# Editing a nanobody against a thioesterase domain

How does a nanobody grip a surface where acidic side chains lie among aromatic rings and exposed backbone? Polar groups that give up water need new partners, while nonpolar patches need a close fit. The target posing this problem is a thioesterase domain-containing protein from Halioxenophilus aromaticivorans. All structures here are computed, so every effect on binding is a prediction rather than a measurement.

Target sequence: MVVGVVEDWFSEALNWSFQEMHLEHKLGVPTVSIECQFQSACRIGDTIDFSLTLAHLGNSSCTVHIVAQCQDRPVFDTKNILVLTELSAEALVSRPFPESYREKMKPYLEG

Starting nanobody: DVQLQASGGGSVQAGGSLRLSCVASQNISRFYNMGWYRQVPGSQRERVALIRGRRTDYAGSVEGRFTISRDNAKNSIYLQMNNLKPEDSAVYYCRAMRREAYWGQGTQVTVSS

Here is the predicted structure of the unmutated complex.
Amino acid sequence: MVVGVVEDWFSEALNWSFQEMHLEHKLGVPTVSIECQFQSACRIGDTIDFSLTLAHLGNSSCTVHIVAQCQDRPVFDTKNILVLTELSAEALVSRPFPESYREKMKPYLEG
Amino acid sequence: DVQLQASGGGSVQAGGSLRLSCVASQNISRFYNMGWYRQVPGSQRERVALIRGRRTDYAGSVEGRFTISRDNAKNSIYLQMNNLKPEDSAVYYCRAMRREAYWGQGTQVTVSS
């Protein structure tokens, strides 16, 4: 599932698990927009490979571009907009990505 | 463009070890998903090992015997293959994926009984 790929990326590539983000930093990264295009189907038993890049990296938001392939055949393409937000607020309050994590995100930028 | 150079293949007897290397022409920190695949003539290419960030995943047939690793400073990924079996004989390919997949040229591994 695409949500799981994003969570794994934060944890395993950025070293910033959702648990640490929520409990230690009092922040979250809710998805505010999703665009998805299905391009083909997989068969039962097929292995799906996911890639992740950033289509955009702003001060408090990013657009995560996930491409799913099955043996190099494209299956779906999604773009998810995430916003770093404060958990304590009842309304959505954005916060800038900390510089250390922003630096880890930059290599994934497209173009 | 990304170019991948795979090496380290060869012939070994069953029970032996080999270490495959894959060097990229670009900084591999740009790739979330990299891995090793293998192919026997006449068969589909099969996934052997993946590394996604710090997460590793292995085909069941190689789990416990093979280890994928990543060294961003050397722009390389590796596959340490221990306790090799004749069934492991194949051409091994490294792969890196962003929006497109990039493949190395493959390196032959031959395990004799």

Numbering is sequential along each chain, with no antibody scheme applied. Every edit is in the binder, and each step is compared with the parent, the best design so far.

## Step 1: p.Tyr32Glu

Modeling suggests that p.Tyr32Glu makes the binder much less potent than the parent. In CDR1, Tyr32 rests against target Trp9, Ala13, Leu52 and Tyr108, whereas the variant finds no reliable pose. A carboxylate is probably a poor substitute for a ring in such nonpolar surroundings. Tyr32 stays.

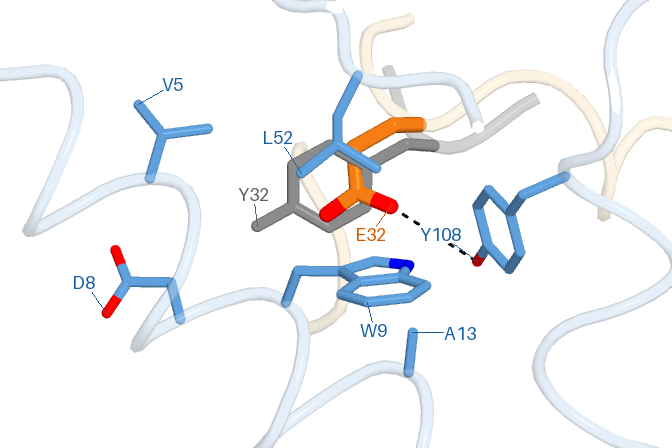
The p.Tyr32Glu edit near target Trp9, Ala13, Leu52 and Tyr108, with the old side chain gray, the new one orange and target residues blue. Only one of the repeated predictions is pictured each time, with dashes for its possible hydrogen bonds; the discussion ignores those that don't recur across predictions.

## Step 2: p.Arg99Gly

With p.Arg99Gly, the binder roughly retains its predicted affinity. This CDR3 arginine lies against target His65 and Glu110. Glycine gives up that packing, and its backbone takes over the hydrogen bond to target Ser51 from binder Arg98. Binder Tyr32 also leaves target Tyr108. The arginine side chain appears dispensable, but with no clear gain the parent is unchanged.

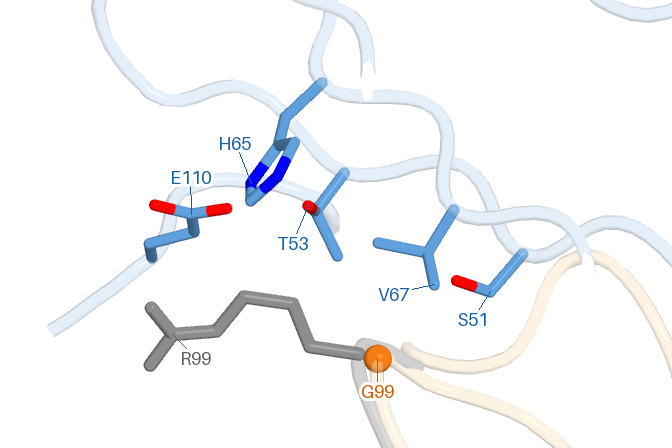
The p.Arg99Gly edit beside target Ser51, His65 and Glu110.

## Step 3: p.Arg99Tyr

Taken alone, p.Arg99Tyr is expected to bind far less tightly than the parent. The packing on target His65 and Glu110 gives way to an uncertain placement of the binder. Since glycine is tolerated, lost arginine contacts cannot be the whole explanation; a broad, rigid ring may fit badly here. The edit is dropped.

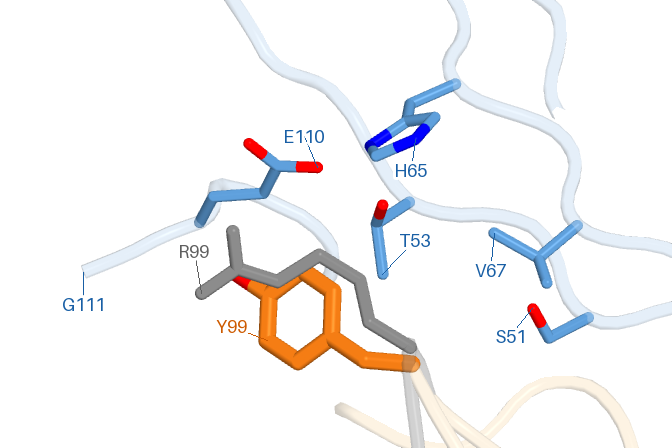
The p.Arg99Tyr edit with target Thr53, His65, Val67 and Glu110.

## Step 4: p.Arg54Gly, p.Met97Asp and p.Arg99Gly

Together, p.Arg54Gly, p.Met97Asp and p.Arg99Gly are predicted to render the binder more potent. In CDR2, Arg54 forms a salt bridge with target Glu12 and hydrogen bonds to Asn15 and the backbone of Ser11 and Glu12; glycine only grazes Glu12. In CDR3, Met97 covers target Phe50, Ser51, Val67 and Gln69; aspartate keeps Ser51 but brings its charge close to the like-charged Asp49. Gly99 again takes over the backbone bond to target Ser51.

Elsewhere, binder Tyr32 trades target Ala13 and Tyr108 for Val5, and binder Arg47 gains a hydrogen bond to the backbone of target Ile48. These contacts do not readily explain the gain, and no single edit can be credited. The variant becomes the parent, carrying all three edits.

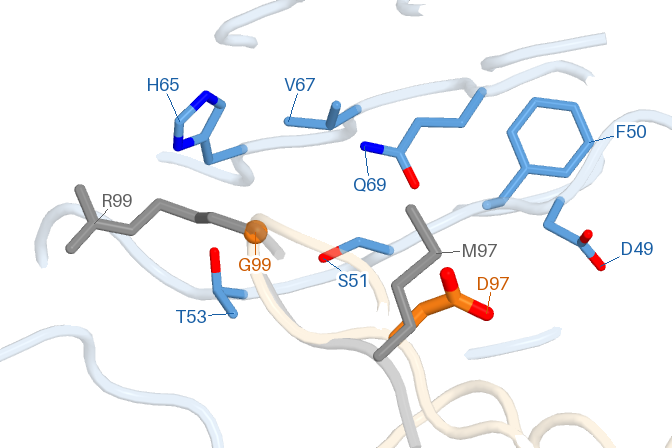
The p.Met97Asp and p.Arg99Gly edits near target Asp49, Phe50, Ser51 and His65.

## Step 5: p.Arg30Ser

In the model, p.Arg30Ser costs the binder much of its affinity. Arg30 in CDR1 leans on target Pro107, and the serine variant has no dependable pose. Serine may be too short to reach the proline, though the penalty is large for so modest a contact. Arg30 is kept.

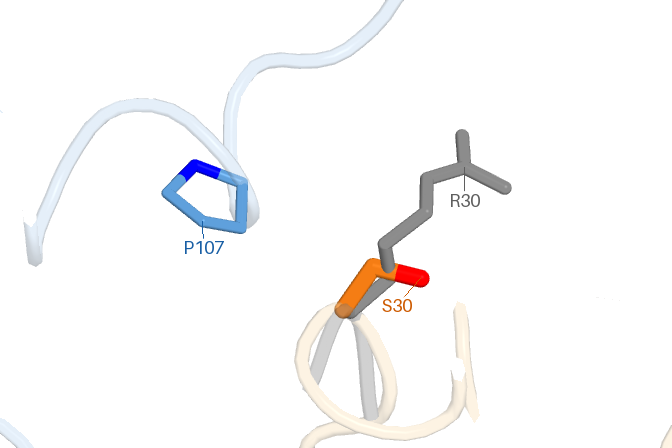
The p.Arg30Ser variant, laid onto the parent's pose, beside target Pro107.

## Step 6: p.Arg52Ser, p.Arg55Gly and p.Arg98His

The variant combining p.Arg52Ser, p.Arg55Gly and p.Arg98His is expected to bind far more weakly. In the parent, Arg52 and Arg55 of CDR2 form salt bridges with target Asp8. Arg98 of CDR3 lies on target Thr53 and hydrogen bonds to the backbone of Pro107 and Leu109. The variant cannot be placed with confidence. Losing so much positive charge plausibly hurts on an acidic surface, but the effects are inseparable here. None is carried forward.

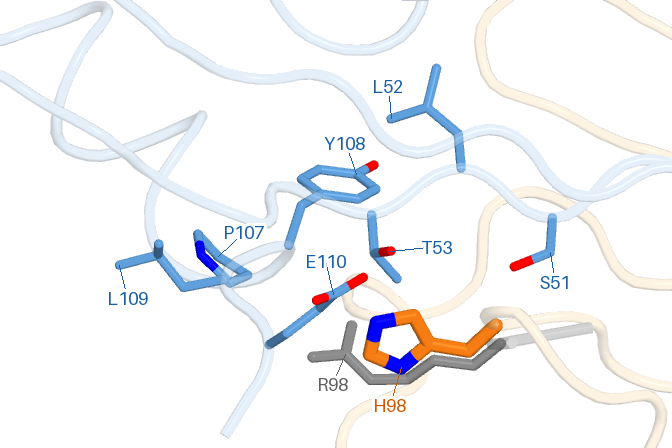
The p.Arg98His edit, with the variant laid onto the parent's pose, near target Thr53, Pro107 and Leu109.

## Step 7: p.Arg95Ser

The p.Arg95Ser edit is predicted to leave the binder far less potent. At the base of CDR3, Arg95 pairs with the carboxylates of target Asp49 and Asp72 and hydrogen bonds to Gln69. Serine offers neither the charge nor the reach, which may explain why no convincing complex emerges. The parent stands.

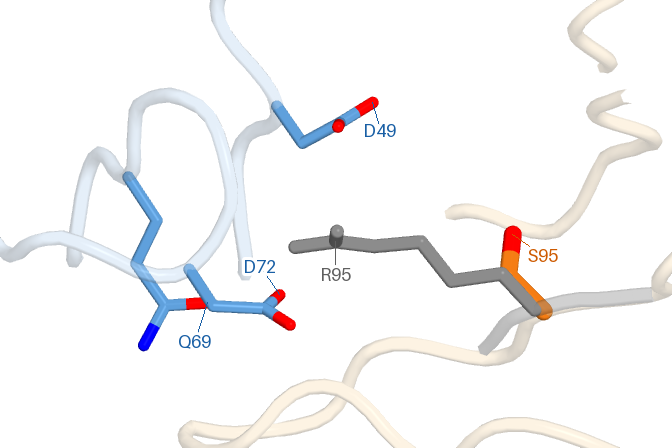
The p.Arg95Ser variant, laid onto the parent's pose, with target Asp49, Gln69 and Asp72.

## Step 8: p.Gly99Lys

Modeling suggests that, upon p.Gly99Lys, the binder gains affinity. Lysine keeps glycine's backbone bond to target Ser51 and restores packing on His65 and Glu110. New hydrogen bonds also link binder Tyr32 to the backbone of target Val5, binder Asn33 to target Asp49, and the backbone of binder Arg45 to target Gln71.

A slender, flexible cation may fit where tyrosine does not. Yet arginine, in the starting design, is no better than glycine, so charge alone is an unlikely explanation, and the wider adjustments may matter. This variant becomes the parent.

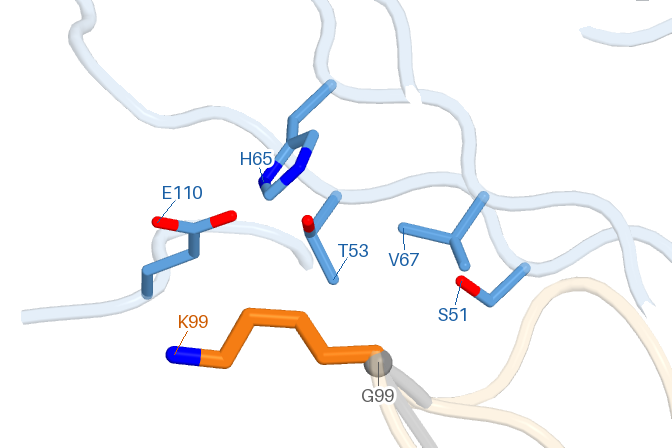
The p.Gly99Lys edit next to target Ser51, His65 and Glu110.

## Step 9: p.Arg98Lys

On its own, p.Arg98Lys gives a much lower predicted affinity. Arg98 rests on target Thr53 and bonds to the backbone of Pro107 and Leu109; with lysine, the pose is unresolved. Because the charge is preserved, the likely requirement is arginine's flat guanidinium group, which can donate hydrogen bonds to separate carbonyls at once. Arg98 stays.

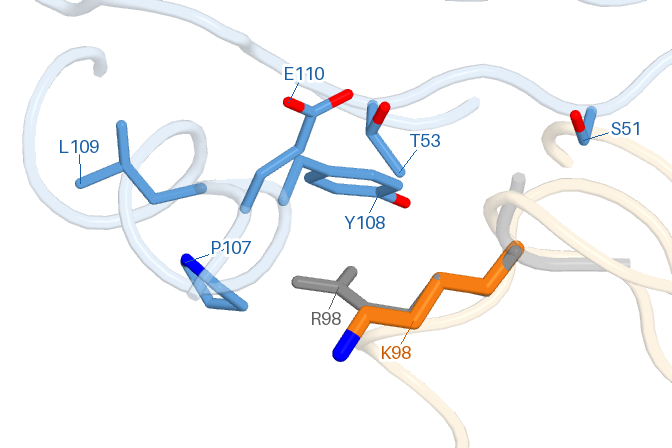
The p.Arg98Lys edit among target Thr53, Pro107 and Leu109.

## Step 10: p.Arg55Gln

By prediction, p.Arg55Gln renders the binder less potent than the parent. Arg55 packs against target Asp8 and pairs with its charge, while neutral glutamine lies against Glu12 instead. The hydrogen bonds from binder Tyr32 to target Val5 and from binder Arg45 to target Gln71 also disappear. The salt bridge seems useful, although a pose survives without it. The edit is not kept.

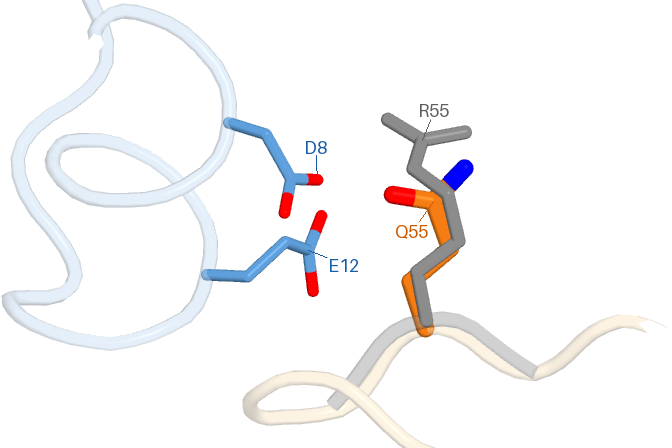
The p.Arg55Gln edit with target Asp8 and Glu12.

## Step 11: p.Asp97Ser

Upon p.Asp97Ser, the binder's modeled affinity falls sharply. Asp97 touches target Ser51 and sits near Asp49, so removing its charge might look helpful, yet the serine variant has no trustworthy pose. The contacts do not explain this. Methionine also supports a pose in the starting design, so an acid is not always required. Asp97 remains.

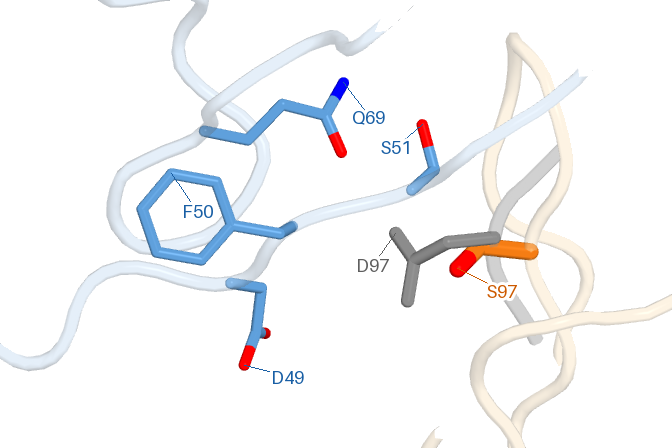
The p.Asp97Ser edit near target Asp49, Ser51 and Gln69.

## Step 12: p.Ser29Gly, p.Arg52Ala and p.Lys99Phe

Taken together, p.Ser29Gly, p.Arg52Ala and p.Lys99Phe are expected to weaken binding greatly. In this parent, Ser29 of CDR1 just brushes target Pro107 and Tyr108, Arg52 lies on target Phe50, and Lys99 engages target Ser51, His65 and Glu110. The variant's placement is uncertain. A ring at binder position 99 recalls the tyrosine of step 3, but the other edits could also be responsible. All are dropped.

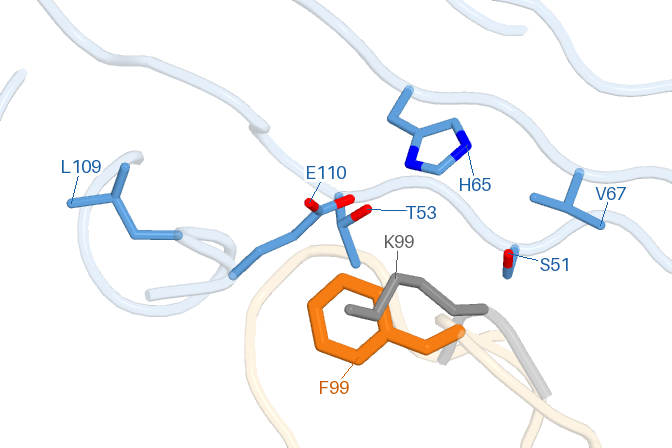
The p.Lys99Phe edit, with the variant laid onto the parent's pose, beside target Ser51, His65 and Glu110.

## Step 13: p.Ser29Gln, p.Leu50Thr and p.Gly53Asp

The set of p.Ser29Gln, p.Leu50Thr and p.Gly53Asp is predicted to make the binder far less potent. Gln29 stays at the fringe of target Pro107 and Tyr108, and Thr50 in CDR2, like leucine, hardly meets target Asp49. Also in CDR2, Gly53 shares a backbone hydrogen bond with target Ala13; aspartate loses it, packs on Glu12 and Ala13, and bonds to Tyr108.

Binder Tyr32 gains packing on target Phe50 and Ser51 but loses its bond to Val5, while binder Asn33 lets go of target Asp49 and Phe50. An acid beside target Glu12 may unsettle the fit, though no edit is isolated. The parent is retained.

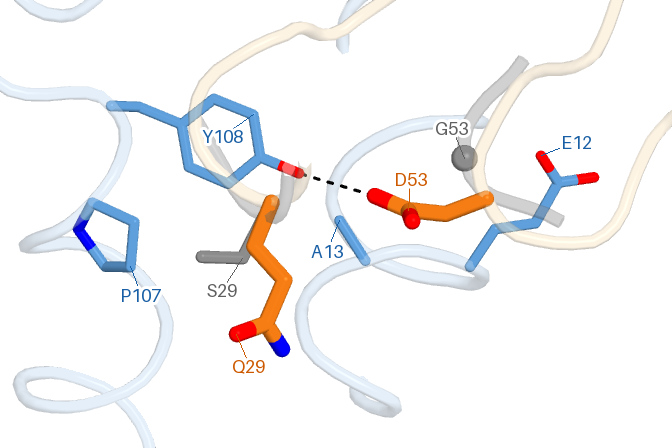
The p.Gly53Asp and p.Ser29Gln edits near target Glu12, Ala13, Pro107 and Tyr108.

## Step 14: p.Arg30Pro

Modeling points to a large loss of affinity with p.Arg30Pro. Arg30 packs on target Pro107, and no credible pose is found once it is replaced. Like serine, proline lacks reach, and its ring may also constrain the CDR1 backbone. The edit is discarded.

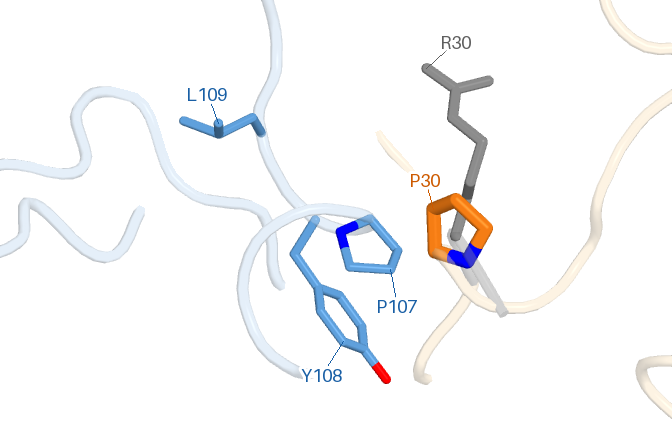
The p.Arg30Pro variant, laid onto the parent's pose, by target Pro107, Tyr108 and Leu109.

## Step 15: p.Ser29Glu, p.Arg98Val and p.Ala101Thr

The variant with p.Ser29Glu, p.Arg98Val and p.Ala101Thr is expected to bind far less tightly, and its pose is undetermined. In the parent, Ser29 only skims target Pro107 and Tyr108, as Ala101 of CDR3 does target Gln69 and Asp72. Valine cannot supply the side-chain hydrogen bonds from Arg98 to target Pro107 and Leu109. Step 9 makes that a plausible cause, without clearing the other edits. None is kept.

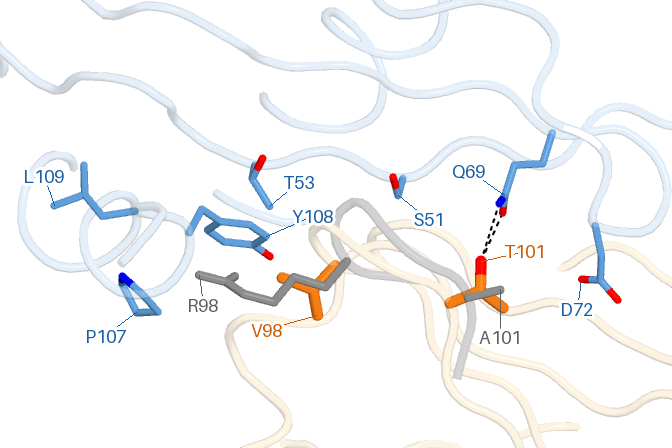
The p.Arg98Val and p.Ala101Thr edits with target Thr53, Gln69, Asp72, Pro107 and Leu109.

## Step 16: p.Arg95Gly

The p.Arg95Gly edit renders the binder much less potent in the model. Arg95 now bonds to the backbone of target Gln71 as well as engaging Asp49, Gln69 and Asp72. Glycine, like serine, yields no settled pose, supporting the inference that this acidic cluster needs a long cation. Arg95 stays.

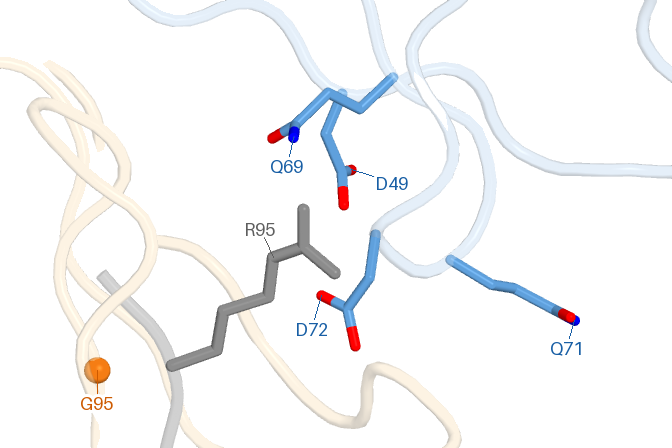
The p.Arg95Gly edit facing target Asp49, Gln69, Gln71 and Asp72.

## Step 17: p.Arg52Val

Upon p.Arg52Val, computed affinity drops steeply. Arg52 lies against target Phe50, and the valine variant cannot be positioned reliably. A short, branched side chain may lack the reach or charge this spot needs. This isolates a sensitivity that the serine and alanine combinations only suggest. The parent is unchanged.

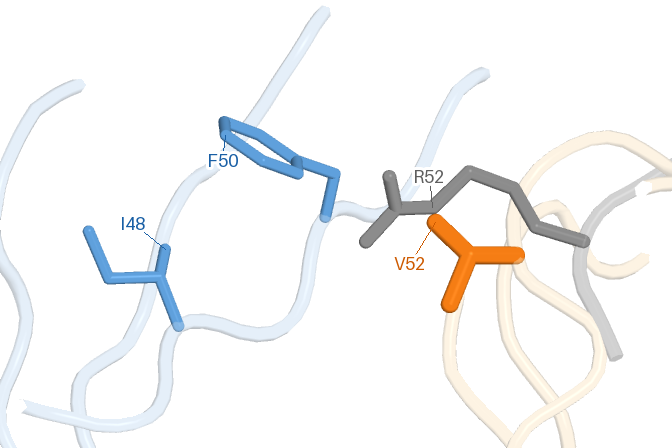
The p.Arg52Val variant, laid onto the parent's pose, near target Ile48 and Phe50.

## Step 18: p.Arg30Asn

Taken alone, p.Arg30Asn is predicted to bind less tightly than the parent. Asparagine keeps arginine's packing on target Pro107, adds a hydrogen bond to its backbone and touches Tyr108. However, binder Lys99 loses target His65 and cedes the Ser51 bond to binder Arg98. Preserving the Pro107 contact may explain why asparagine fares better than serine or proline, while the CDR3 changes may offset its local gains. Arg30 is kept.

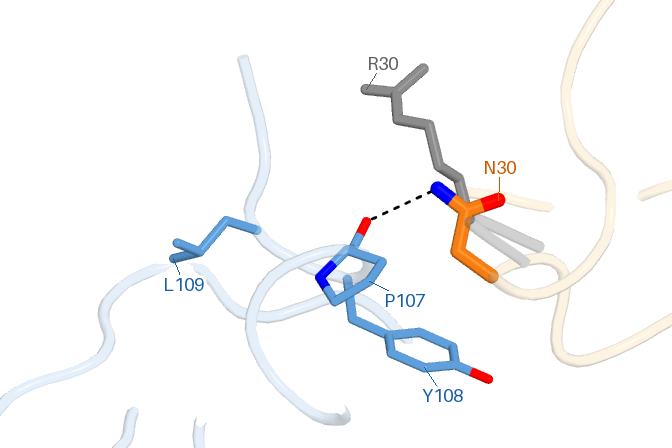
The p.Arg30Asn edit beside target Pro107, Tyr108 and Leu109.

## The resulting design

The best design overall comes from step 8 and differs from the start by p.Arg54Gly, p.Met97Asp and p.Arg99Lys. It is predicted to bind far better than the starting nanobody, with moderate confidence in the modeled interface.

Final sequence: DVQLQASGGGSVQAGGSLRLSCVASQNISRFYNMGWYRQVPGSQRERVALIRGGRTDYAGSVEGRFTISRDNAKNSIYLQMNNLKPEDSAVYYCRADRKEAYWGQGTQVTVSS

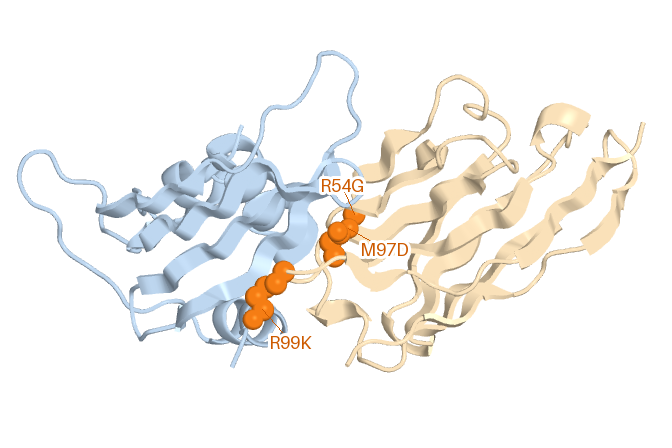
The whole final complex, with the target pale blue, the binder pale orange and side chains that differ from the start as orange spheres.

## What this target wants from a binder

The predictions favor arginines with distinct jobs: binder Arg95 between target Asp49 and Asp72, Arg98 at the backbone of target Pro107 and Leu109, Arg52 on target Phe50, Arg30 on target Pro107 and, with less at stake, Arg55 at target Asp8. They also favor the ring of binder Tyr32 against target Trp9 and Leu52, and flexible Lys99 beside target His65 and Glu110. Binder Asp97 is preferred to serine for reasons the contacts leave open, while support for Gly53 and Gly54 comes only from combined edits. Binder Asn33, Tyr37, Arg47 and Trp103 complete the modeled contacts around target Asp49 and Asp72, but are untested.

The predictions disfavor shortening those arginines, even to lysine at binder position 98, as well as an acid at position 32 or an aromatic ring at position 99. Positive charge appears to help this acidic surface most where the side chain also has the reach and shape to meet a particular partner.